# Interface edits in an antibody Fv designed against Rpo8

The target was the DNA-directed RNA polymerase subunit Rpo8 from Caldisphaera. The binding site lay across several β-strands and their adjoining loops.

Target sequence: MINIEAEVKEIIQSKLQGAKIVNASNGNTQIYFDLVQDMIKISEKDKIQIVIDENKPENLDIYDFCGHGYLVKPEEESRITILSLWGIIFQFEPPLGLKENTKYYLCLRKI

Starting Fv: VH: EVKLVESGGGLVQPGGSRKLSCAASGFTFSDYAIAWVRQAPGKGPEWVAFINDHGTLKYYADTVTGRFTISRENAKNTLYLEMSSLRSEDTAMYYCARESEDLDEIDAMAYWGQGTSVTVSS VL: DVVMTQTPLSLPVSLGDQASISCRSSQSHLFSDVSDFLHWYLQKPGQSPKLLIYKVSNRASGVPDRFSGSGSGTDFTLKISRVEAEDLGVYFCSQSLLAPFTFGGGTKLEIK

The two are predicted to dock like this:
Amino acid sequence: MINIEAEVKEIIQSKLQGAKIVNASNGNTQIYFDLVQDMIKISEKDKIQIVIDENKPENLDIYDFCGHGYLVKPEEESRITILSLWGIIFQFEPPLGLKENTKYYLCLRKI
Amino acid sequence: EVKLVESGGGLVQPGGSRKLSCAASGFTFSDYAIAWVRQAPGKGPEWVAFINDHGTLKYYADTVTGRFTISRENAKNTLYLEMSSLRSEDTAMYYCARESEDLDEIDAMAYWGQGTSVTVSS
Amino acid sequence: DVVMTQTPLSLPVSLGDQASISCRSSQSHLFSDVSDFLHWYLQKPGQSPKLLIYKVSNRASGVPDRFSGSGSGTDFTLKISRVEAEDLGVYFCSQSLLAPFTFGGGTKLEIK
């Protein structure tokens, strides 16, 4: 189980379909993700928690969003983690150490 | 065997509403994400809406956002598409489609229903 | 959105011919290509699409070995070594890298 707490630094308008891109970070990890269609209501300076696990969380109700997806490319090739949740992209720098050919739950909440 | 059966289509006037259903059998419905895909006559398929296994992630094509709502009842093995403010360009065959259980087939839509036709015409 | 462009739109053949269908993806500013997320479907008249090839070159279950896929980057090809009557229909490429997933406009394989 990977658990990351970060602060929203920037929310950028994406050129496609009214989606936005969120940049969040802490002292160790830089995060970019697609923010689509009100999946979570966040603003700059909000704090968020992202949990990544092979196993489905026991209590989904505490999260604003959960998805199930896998690596777009091997981390060694991309030098970052890129997860696709049915084409909704989460990126993590530096790499999180995720395995190929493995699906992960990614759950997100505002804290 | 995996089986998906759509229903609820028909003729509707512009500005009207429709609710489509997709009845699923032959697999554990609550384990899979499912999408609605439509196909206008003579055109390629168009991905319309997606819902993950527990309904915590929903995503809509720009062409339908604000007018269509995807939902699921896992206890009834049923997927829904509620359509409102229908336009002539929404005329299409509507399919439900399920992802493959095989990780090698990365988000390929391996299972499709037979479709239900929606015609938006005066 | 990633735009998928197919050529030709119509491909008339005789039974036993080799057939070749092209698919080209647009680039997105996040990724330069759709490699590993490119799939092919066959839709026979009156039927829903069926998965034919996934991840560029892998045949789906039950697909004969006369079907082969190739390509990389933004340019992909589906080949049929000897066309049979059951191969007739409309072929679509698709990408599953970025939402919304998108399909090509189709190539109709039909008898001369």

Residues were numbered sequentially along each chain, without an antibody numbering scheme. At the start, heavy-chain Ala33, Phe50 and Glu99 and light-chain Phe101 gathered around target Trp86. CDR-H2 lay against target Lys56, Phe65 and Cys66, CDR-H3 met target Tyr70, and the light chain covered target Val72, Ile82 and Ile89.

All structures and outcomes were computed predictions, untested by experiment. Each round edited the baseline, meaning the best design so far, and was compared with it.

## Round 1

Heavy-chain L57H with light-chain F31R left predicted binding about the same, and neither was kept. Heavy-chain His57 rested on target Phe65 as leucine had. In CDR-L1, Arg31 exchanged packing on target Ile82 and Ile89 for contact with target Ile21, a salt bridge to Asp34 and a hydrogen bond to Gln91. The polar gains may have offset the lost hydrophobic contact.

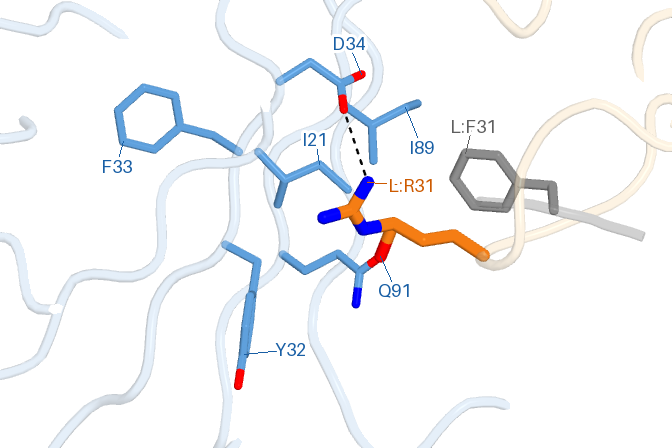
Light-chain F31R near target Asp34, Ile89 and Gln91, with the old binder laid onto the new pose, the old side chain gray, the new one orange and target residues blue. Dashes in these pictures mark polar contacts in a single prediction; the text follows the consensus of the predictions, so the two can differ.

## Round 2

Light-chain H29E, L30Q, F31I and A99T were together predicted to be harmful and were dropped. Light-chain Glu29 reached target Leu16, Gln30 hydrogen-bonded to target Asp34, and Thr99 added bonds to the target backbone at Trp86 and Gly87. Light-chain Ile31, however, lost the ring's contacts with target Ile82 and Ile89, which possibly outweighed those gains.

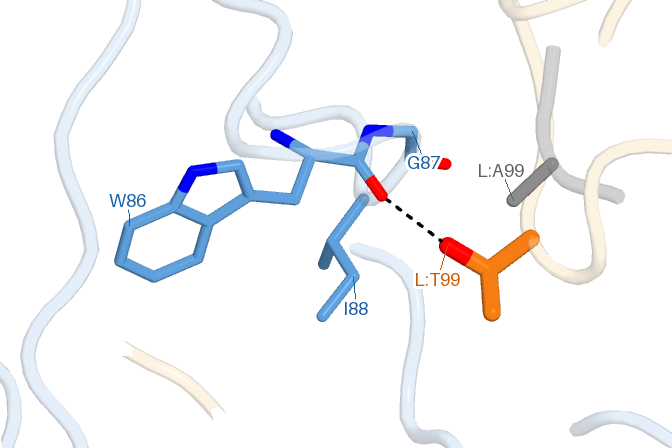
Light-chain A99T beside target Trp86, Gly87 and Ile88.

## Round 3

With heavy-chain Y59D and light-chain L30V, predicted binding was weaker, so the baseline stood. Heavy-chain Tyr59 had lain against target Val36 and Gln37, whereas the short, charged aspartate found no lasting partner. Light-chain Leu30 had only grazed the target, making the tyrosine the likelier loss.

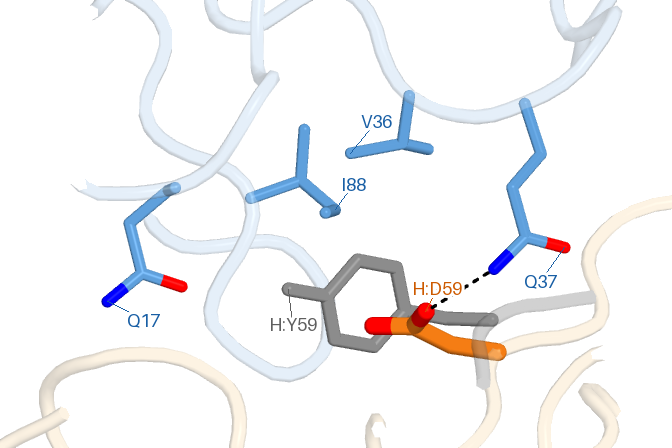
Heavy-chain Y59D near target Val36 and Gln37.

## Round 4

Heavy-chain D53I, T56V and Y59H with light-chain F101A made the modelled interaction much weaker and were discarded. The original residues had supplied, respectively, a salt bridge to target Lys56, a hydrogen bond to the Cys66 backbone, packing on Val36 and Gln37, and packing on Trp86. The variant could not be placed reliably, so its contacts offered no explanation.

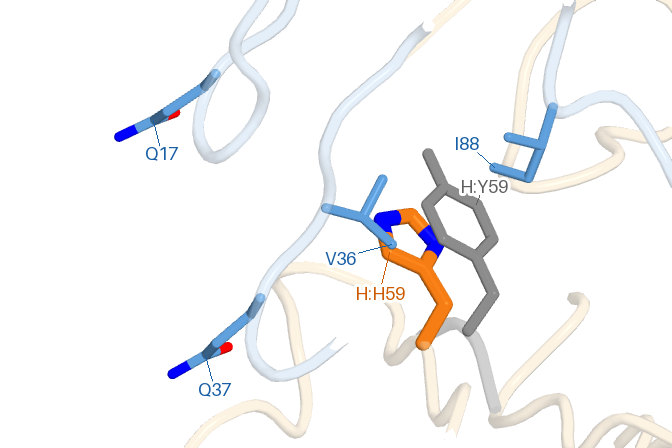
Heavy-chain Y59H with target Gln17, Val36, Gln37 and Ile88.

## Round 5

The Fv carrying heavy-chain T56S and I106F was predicted to bind much more tightly and became the baseline. In CDR-H2, Ser56 traded a hydrogen bond to the target Cys66 backbone for contact with Phe65. In CDR-H3, Phe106 met target Tyr70 as isoleucine had, perhaps with a better fit between aromatic rings. Heavy-chain Glu99 and the Leu103 backbone also gained hydrogen bonds to target His68 and Tyr70, respectively. Neither edit was tested alone.

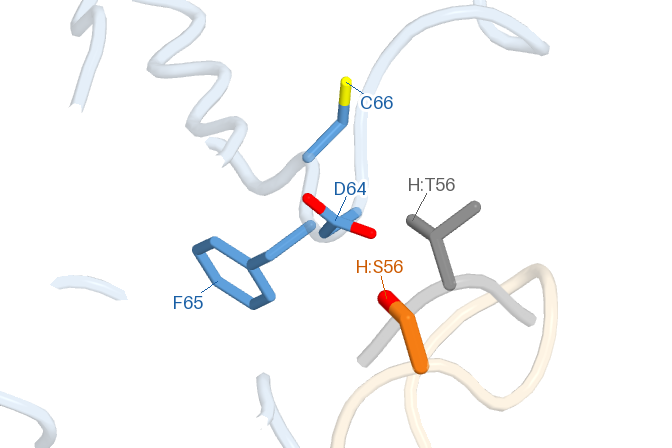
Heavy-chain T56S beside target Asp64, Phe65 and Cys66.

## Round 6

Heavy-chain A33N, D53Y, L103P and D107Q were jointly predicted to be helpful and were carried forward. Heavy-chain Tyr53 replaced a salt bridge to target Lys56 with broad packing across Lys56, Leu60, Cys66, Gly67, His68 and Tyr105. Heavy-chain Gln107 kept aspartate's contacts with target Trp86, while also touching Tyr70 and hydrogen-bonding to Ser84. Heavy-chain Asn33 and Pro103 added no partners, so the large ring and longer amide were plausible, though unproven, contributors.

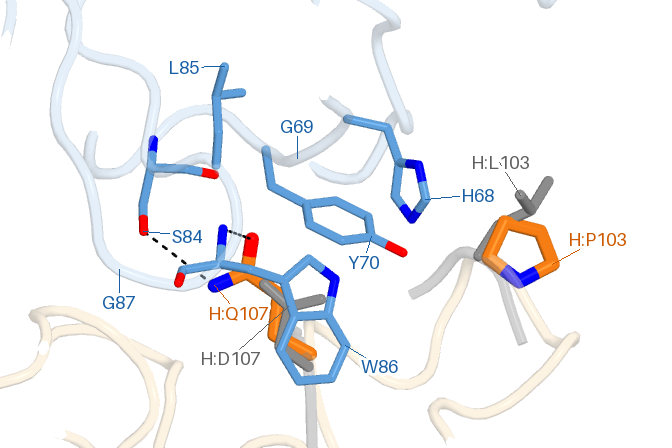
Heavy-chain D107Q and L103P near target Tyr70, Ser84 and Trp86.

## Round 7

Light-chain F37L and S96L weakened predicted binding and were not retained. Light-chain Phe37 had spanned target Tyr70, Val72 and Ser84, but leucine only brushed Ser84. New contact between light-chain Leu96 and target Trp86 apparently did not compensate for the missing ring.

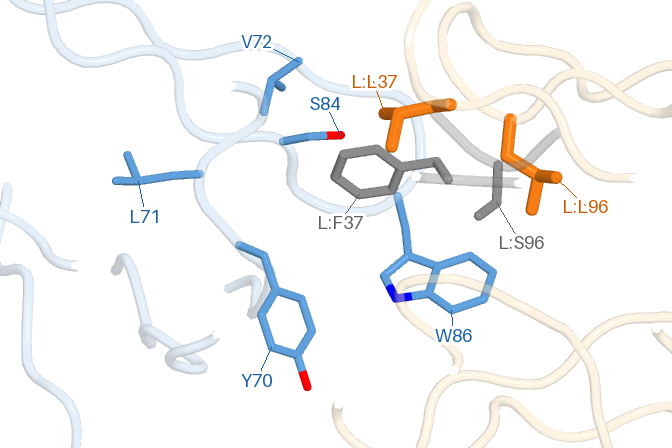
Light-chain F37L and S96L with target Tyr70, Val72, Ser84 and Trp86.

## Round 8

With light-chain H29R and F101H, the modelled interaction got stronger, and both entered the baseline. Light-chain Arg29 still touched target Lys15 but extended to Leu16 and formed a salt bridge with Asp34. Light-chain His101 gave up contact with target Gly87, stayed against Trp86 and hydrogen-bonded to its backbone. Either new polar interaction could have contributed.

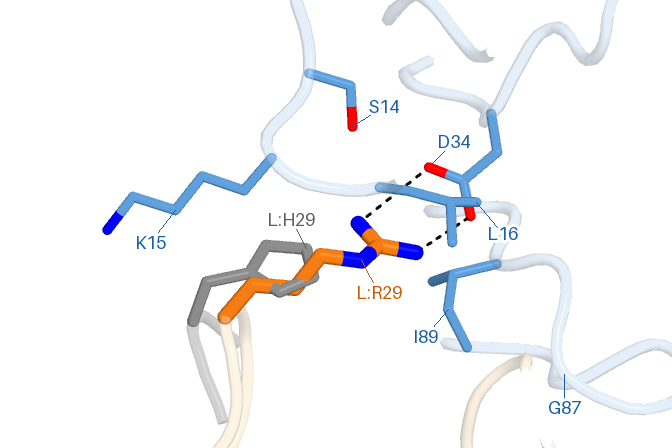
Light-chain H29R near target Lys15, Leu16 and Asp34.

## Round 9

Heavy-chain N33A, Y53D and H54S with light-chain R29H gave weaker predicted binding, leaving the baseline unchanged. Heavy-chain Asp53 recovered the salt bridge to target Lys56 at the expense of tyrosine's broad packing, and Ser54 lost histidine's hydrogen bonds to the target backbone at Leu60 and Cys66. Light-chain His29 gave up the salt bridge to target Asp34. The costs could not be separated.

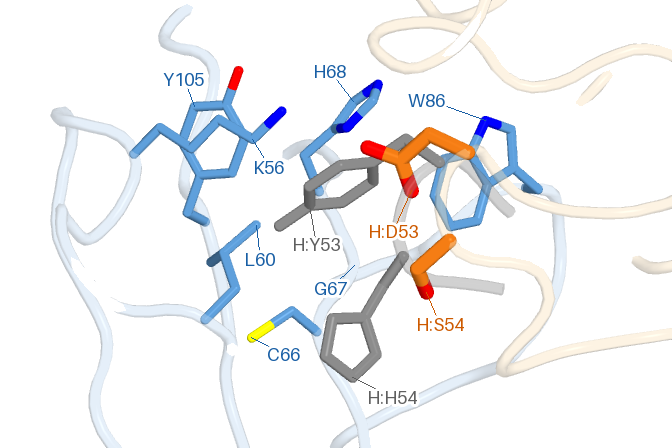
Heavy-chain Y53D and H54S with target Lys56, Leu60, Cys66 and His68.

## Round 10

A variant with heavy-chain N33A, Y53E, H54S and Q107H was predicted to bind more weakly and was set aside. Heavy-chain Glu53 engaged only target His68, and Ser54 scarcely reached target Cys66. Heavy-chain His107 kept glutamine's partners, target Tyr70, Ser84 and Trp86, which pointed tentatively to the reduced CDR-H2 contact as the cause.

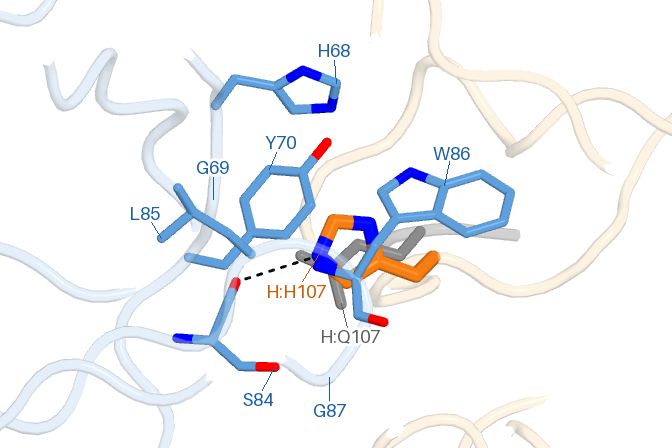
Heavy-chain Q107H among target Tyr70, Ser84 and Trp86.

## Round 11

Heavy-chain Q107M with light-chain A99S was predicted to be very harmful and was rejected. Methionine occupied the same site but could not reproduce glutamine's side-chain hydrogen bonds to target Ser84 and the Trp86 backbone. Light-chain Ser99 added a bond to that backbone. The lost amide was one plausible cause, although a hydroxyl at light-chain position 99 had also accompanied the decline in round 2.

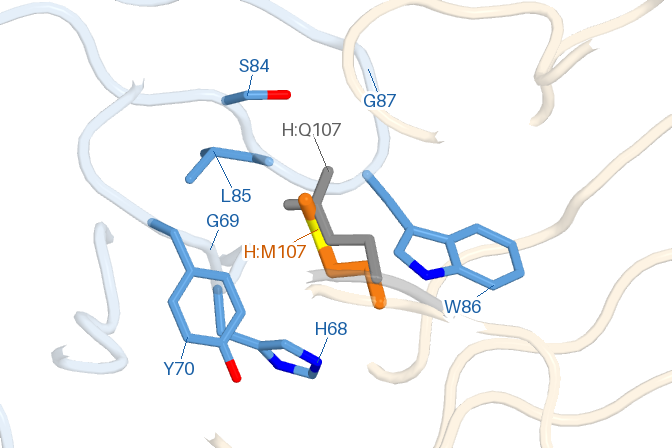
Heavy-chain Q107M among target Tyr70, Ser84 and Trp86.

## Round 12

Heavy-chain P103L and D104V were predicted to be harmless but brought no gain, so the baseline stayed. Heavy-chain Leu103 lost the backbone hydrogen bond to target Tyr70, while Val104 touched target Asn101 as aspartate had. This stretch of CDR-H3 appeared to tolerate some change.

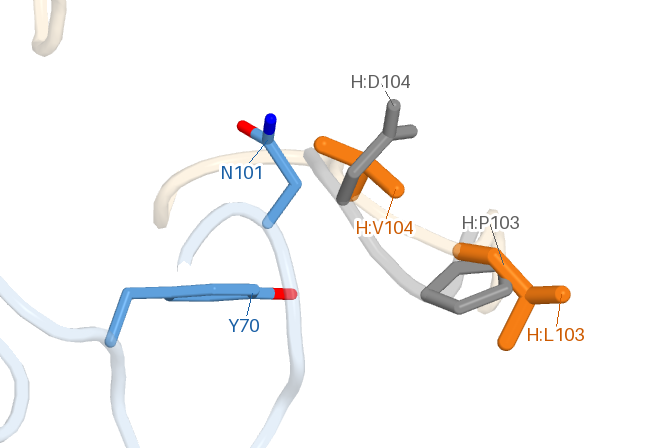
Heavy-chain P103L and D104V beside target Tyr70 and Asn101.

## Round 13

After heavy-chain N33L and F106M, predicted binding was much weaker, and both were dropped. Heavy-chain Leu33 remained against target Trp86. Heavy-chain Met106 kept target Tyr70 but lost Asn101, and the salt bridge from light-chain Asp33 to target Lys73 disappeared. Removing either the aromatic ring or the small polar amide may have disturbed the fit.

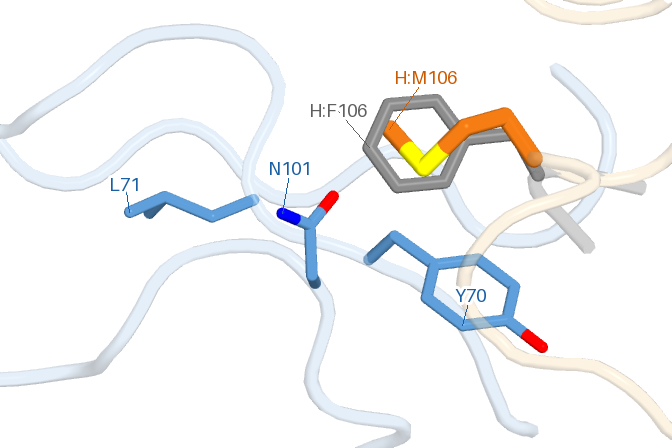
Heavy-chain F106M near target Tyr70, Leu71 and Asn101.

## Round 14

Heavy-chain N33I and light-chain L98Y made the modelled interaction far weaker and were not adopted. Light-chain Tyr98 retained leucine's contact with target Ile89. Heavy-chain Ile33 touched target His68 as well as Trp86, but heavy-chain Tyr53 lost target Lys56, and heavy-chain His54 lost its bond to target Leu60 and its packing on Phe65. The branched isoleucine may have displaced CDR-H2, though the light-chain edit could not be excluded.

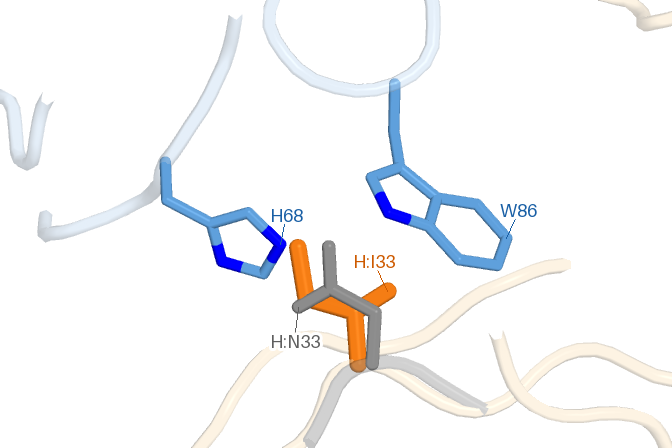
Heavy-chain N33I beside target His68 and Trp86.

## Round 15

With heavy-chain N33A and Y53H, the Fv was predicted to bind much more weakly, and the baseline held. Heavy-chain Ala33 still met target Trp86. Heavy-chain His53 hydrogen-bonded to target His68 but no longer reached Lys56 or Leu60, suggesting that ring size mattered. The contacts did not explain why this decline exceeded those in rounds 9 and 10.

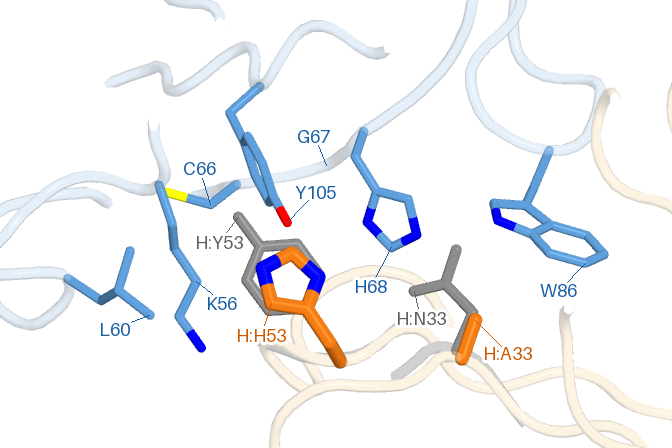
Heavy-chain Y53H and N33A with target Lys56, Leu60, His68 and Trp86.

## Round 16

Heavy-chain N52L, Y53V, P103W and Q107G were predicted to be strongly harmful and were discarded. Heavy-chain Val53 fell short of target Lys56 and Leu60. It gained a backbone hydrogen bond with target Cys66, but heavy-chain positions 52, 54 and 56 lost their bonds to that residue. Heavy-chain Gly107 made only a backbone bond to target Trp86. New contacts from heavy-chain Leu52 near target Leu85, and Trp103 around target Asn101, seemingly could not replace these losses.

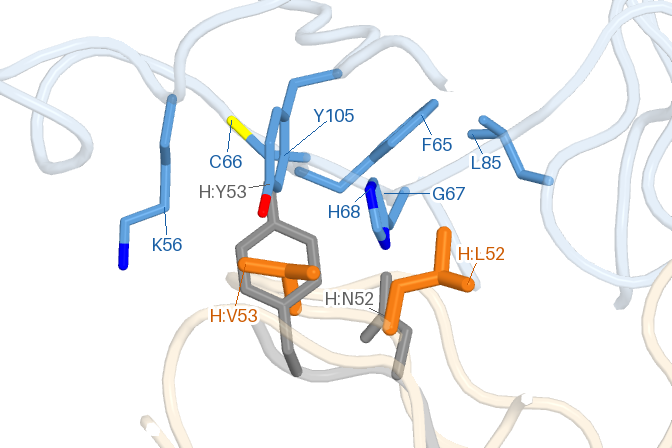
Heavy-chain Y53V and N52L near target Cys66, Gly67, His68 and Leu85.

## Round 17

Heavy-chain E99S with light-chain F31Y weakened predicted binding, and neither was kept. The short heavy-chain Ser99 still touched target Trp86 but lost glutamate's hydrogen bonds to it and to His68. Light-chain Tyr31 exchanged target Ile89 for Lys73, perhaps because its hydroxyl suited the hydrophobic patch less well. Either edit could have been responsible.

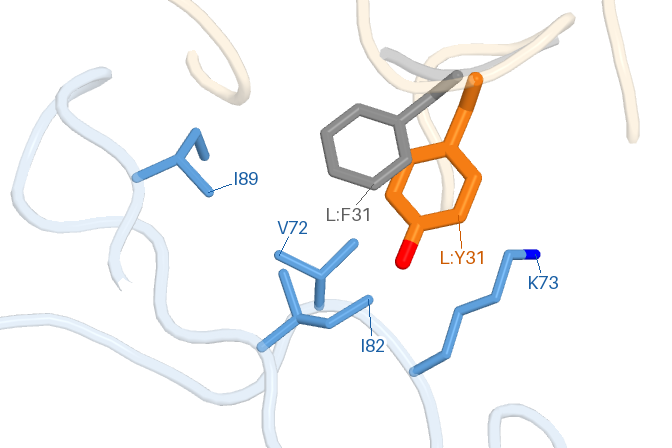
Light-chain F31Y beside target Val72, Lys73, Ile82 and Ile89.

## Final design

The best design was the baseline set in round 8, which was predicted to bind much more tightly than the starting Fv. It carried heavy-chain A33N, D53Y, T56S, L103P, I106F and D107Q, and light-chain H29R and F101H.

Final Fv: VH: EVKLVESGGGLVQPGGSRKLSCAASGFTFSDYNIAWVRQAPGKGPEWVAFINYHGSLKYYADTVTGRFTISRENAKNTLYLEMSSLRSEDTAMYYCARESEDPDEFQAMAYWGQGTSVTVSS VL: DVVMTQTPLSLPVSLGDQASISCRSSQSRLFSDVSDFLHWYLQKPGQSPKLLIYKVSNRASGVPDRFSGSGSGTDFTLKISRVEAEDLGVYFCSQSLLAPHTFGGGTKLEIK

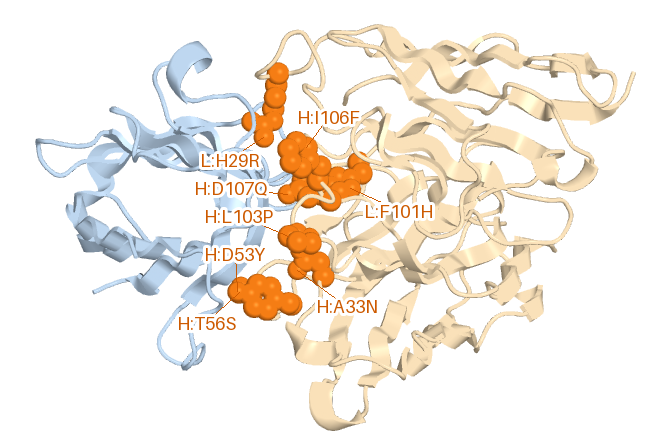
The whole final complex, with the target pale blue, the binder pale orange and side chains that differed from the start as orange spheres.

## What the predictions favored

Because edits always came in groups, individual preferences remained inferences. The predictions favored enclosing target Trp86 with both packing and hydrogen bonds, supplied by heavy-chain Asn33, Phe50, Glu99 and Gln107 and light-chain His101.

Around that center they favored aromatic rings: heavy-chain Tyr53 across target Leu60, His68 and Tyr105, heavy-chain Phe106 and light-chain Phe37 against target Tyr70, and light-chain Phe31 over target Ile82 and Ile89. Polar heavy-chain Asn52, His54 and Ser56 suited the target backbone at Cys66, and the long, cationic light-chain Arg29 suited target Asp34. Heavy-chain positions 57, 103 and 104 accepted some variation.

The predictions disfavored designs that shrank heavy-chain Tyr53 or light-chain Phe37, put aspartate in place of heavy-chain Tyr59, placed bulky aliphatic residues at heavy-chain position 33, or removed the long polar side chains at heavy-chain positions 99 and 107. Extra contacts elsewhere did not rescue predicted binding in those designs.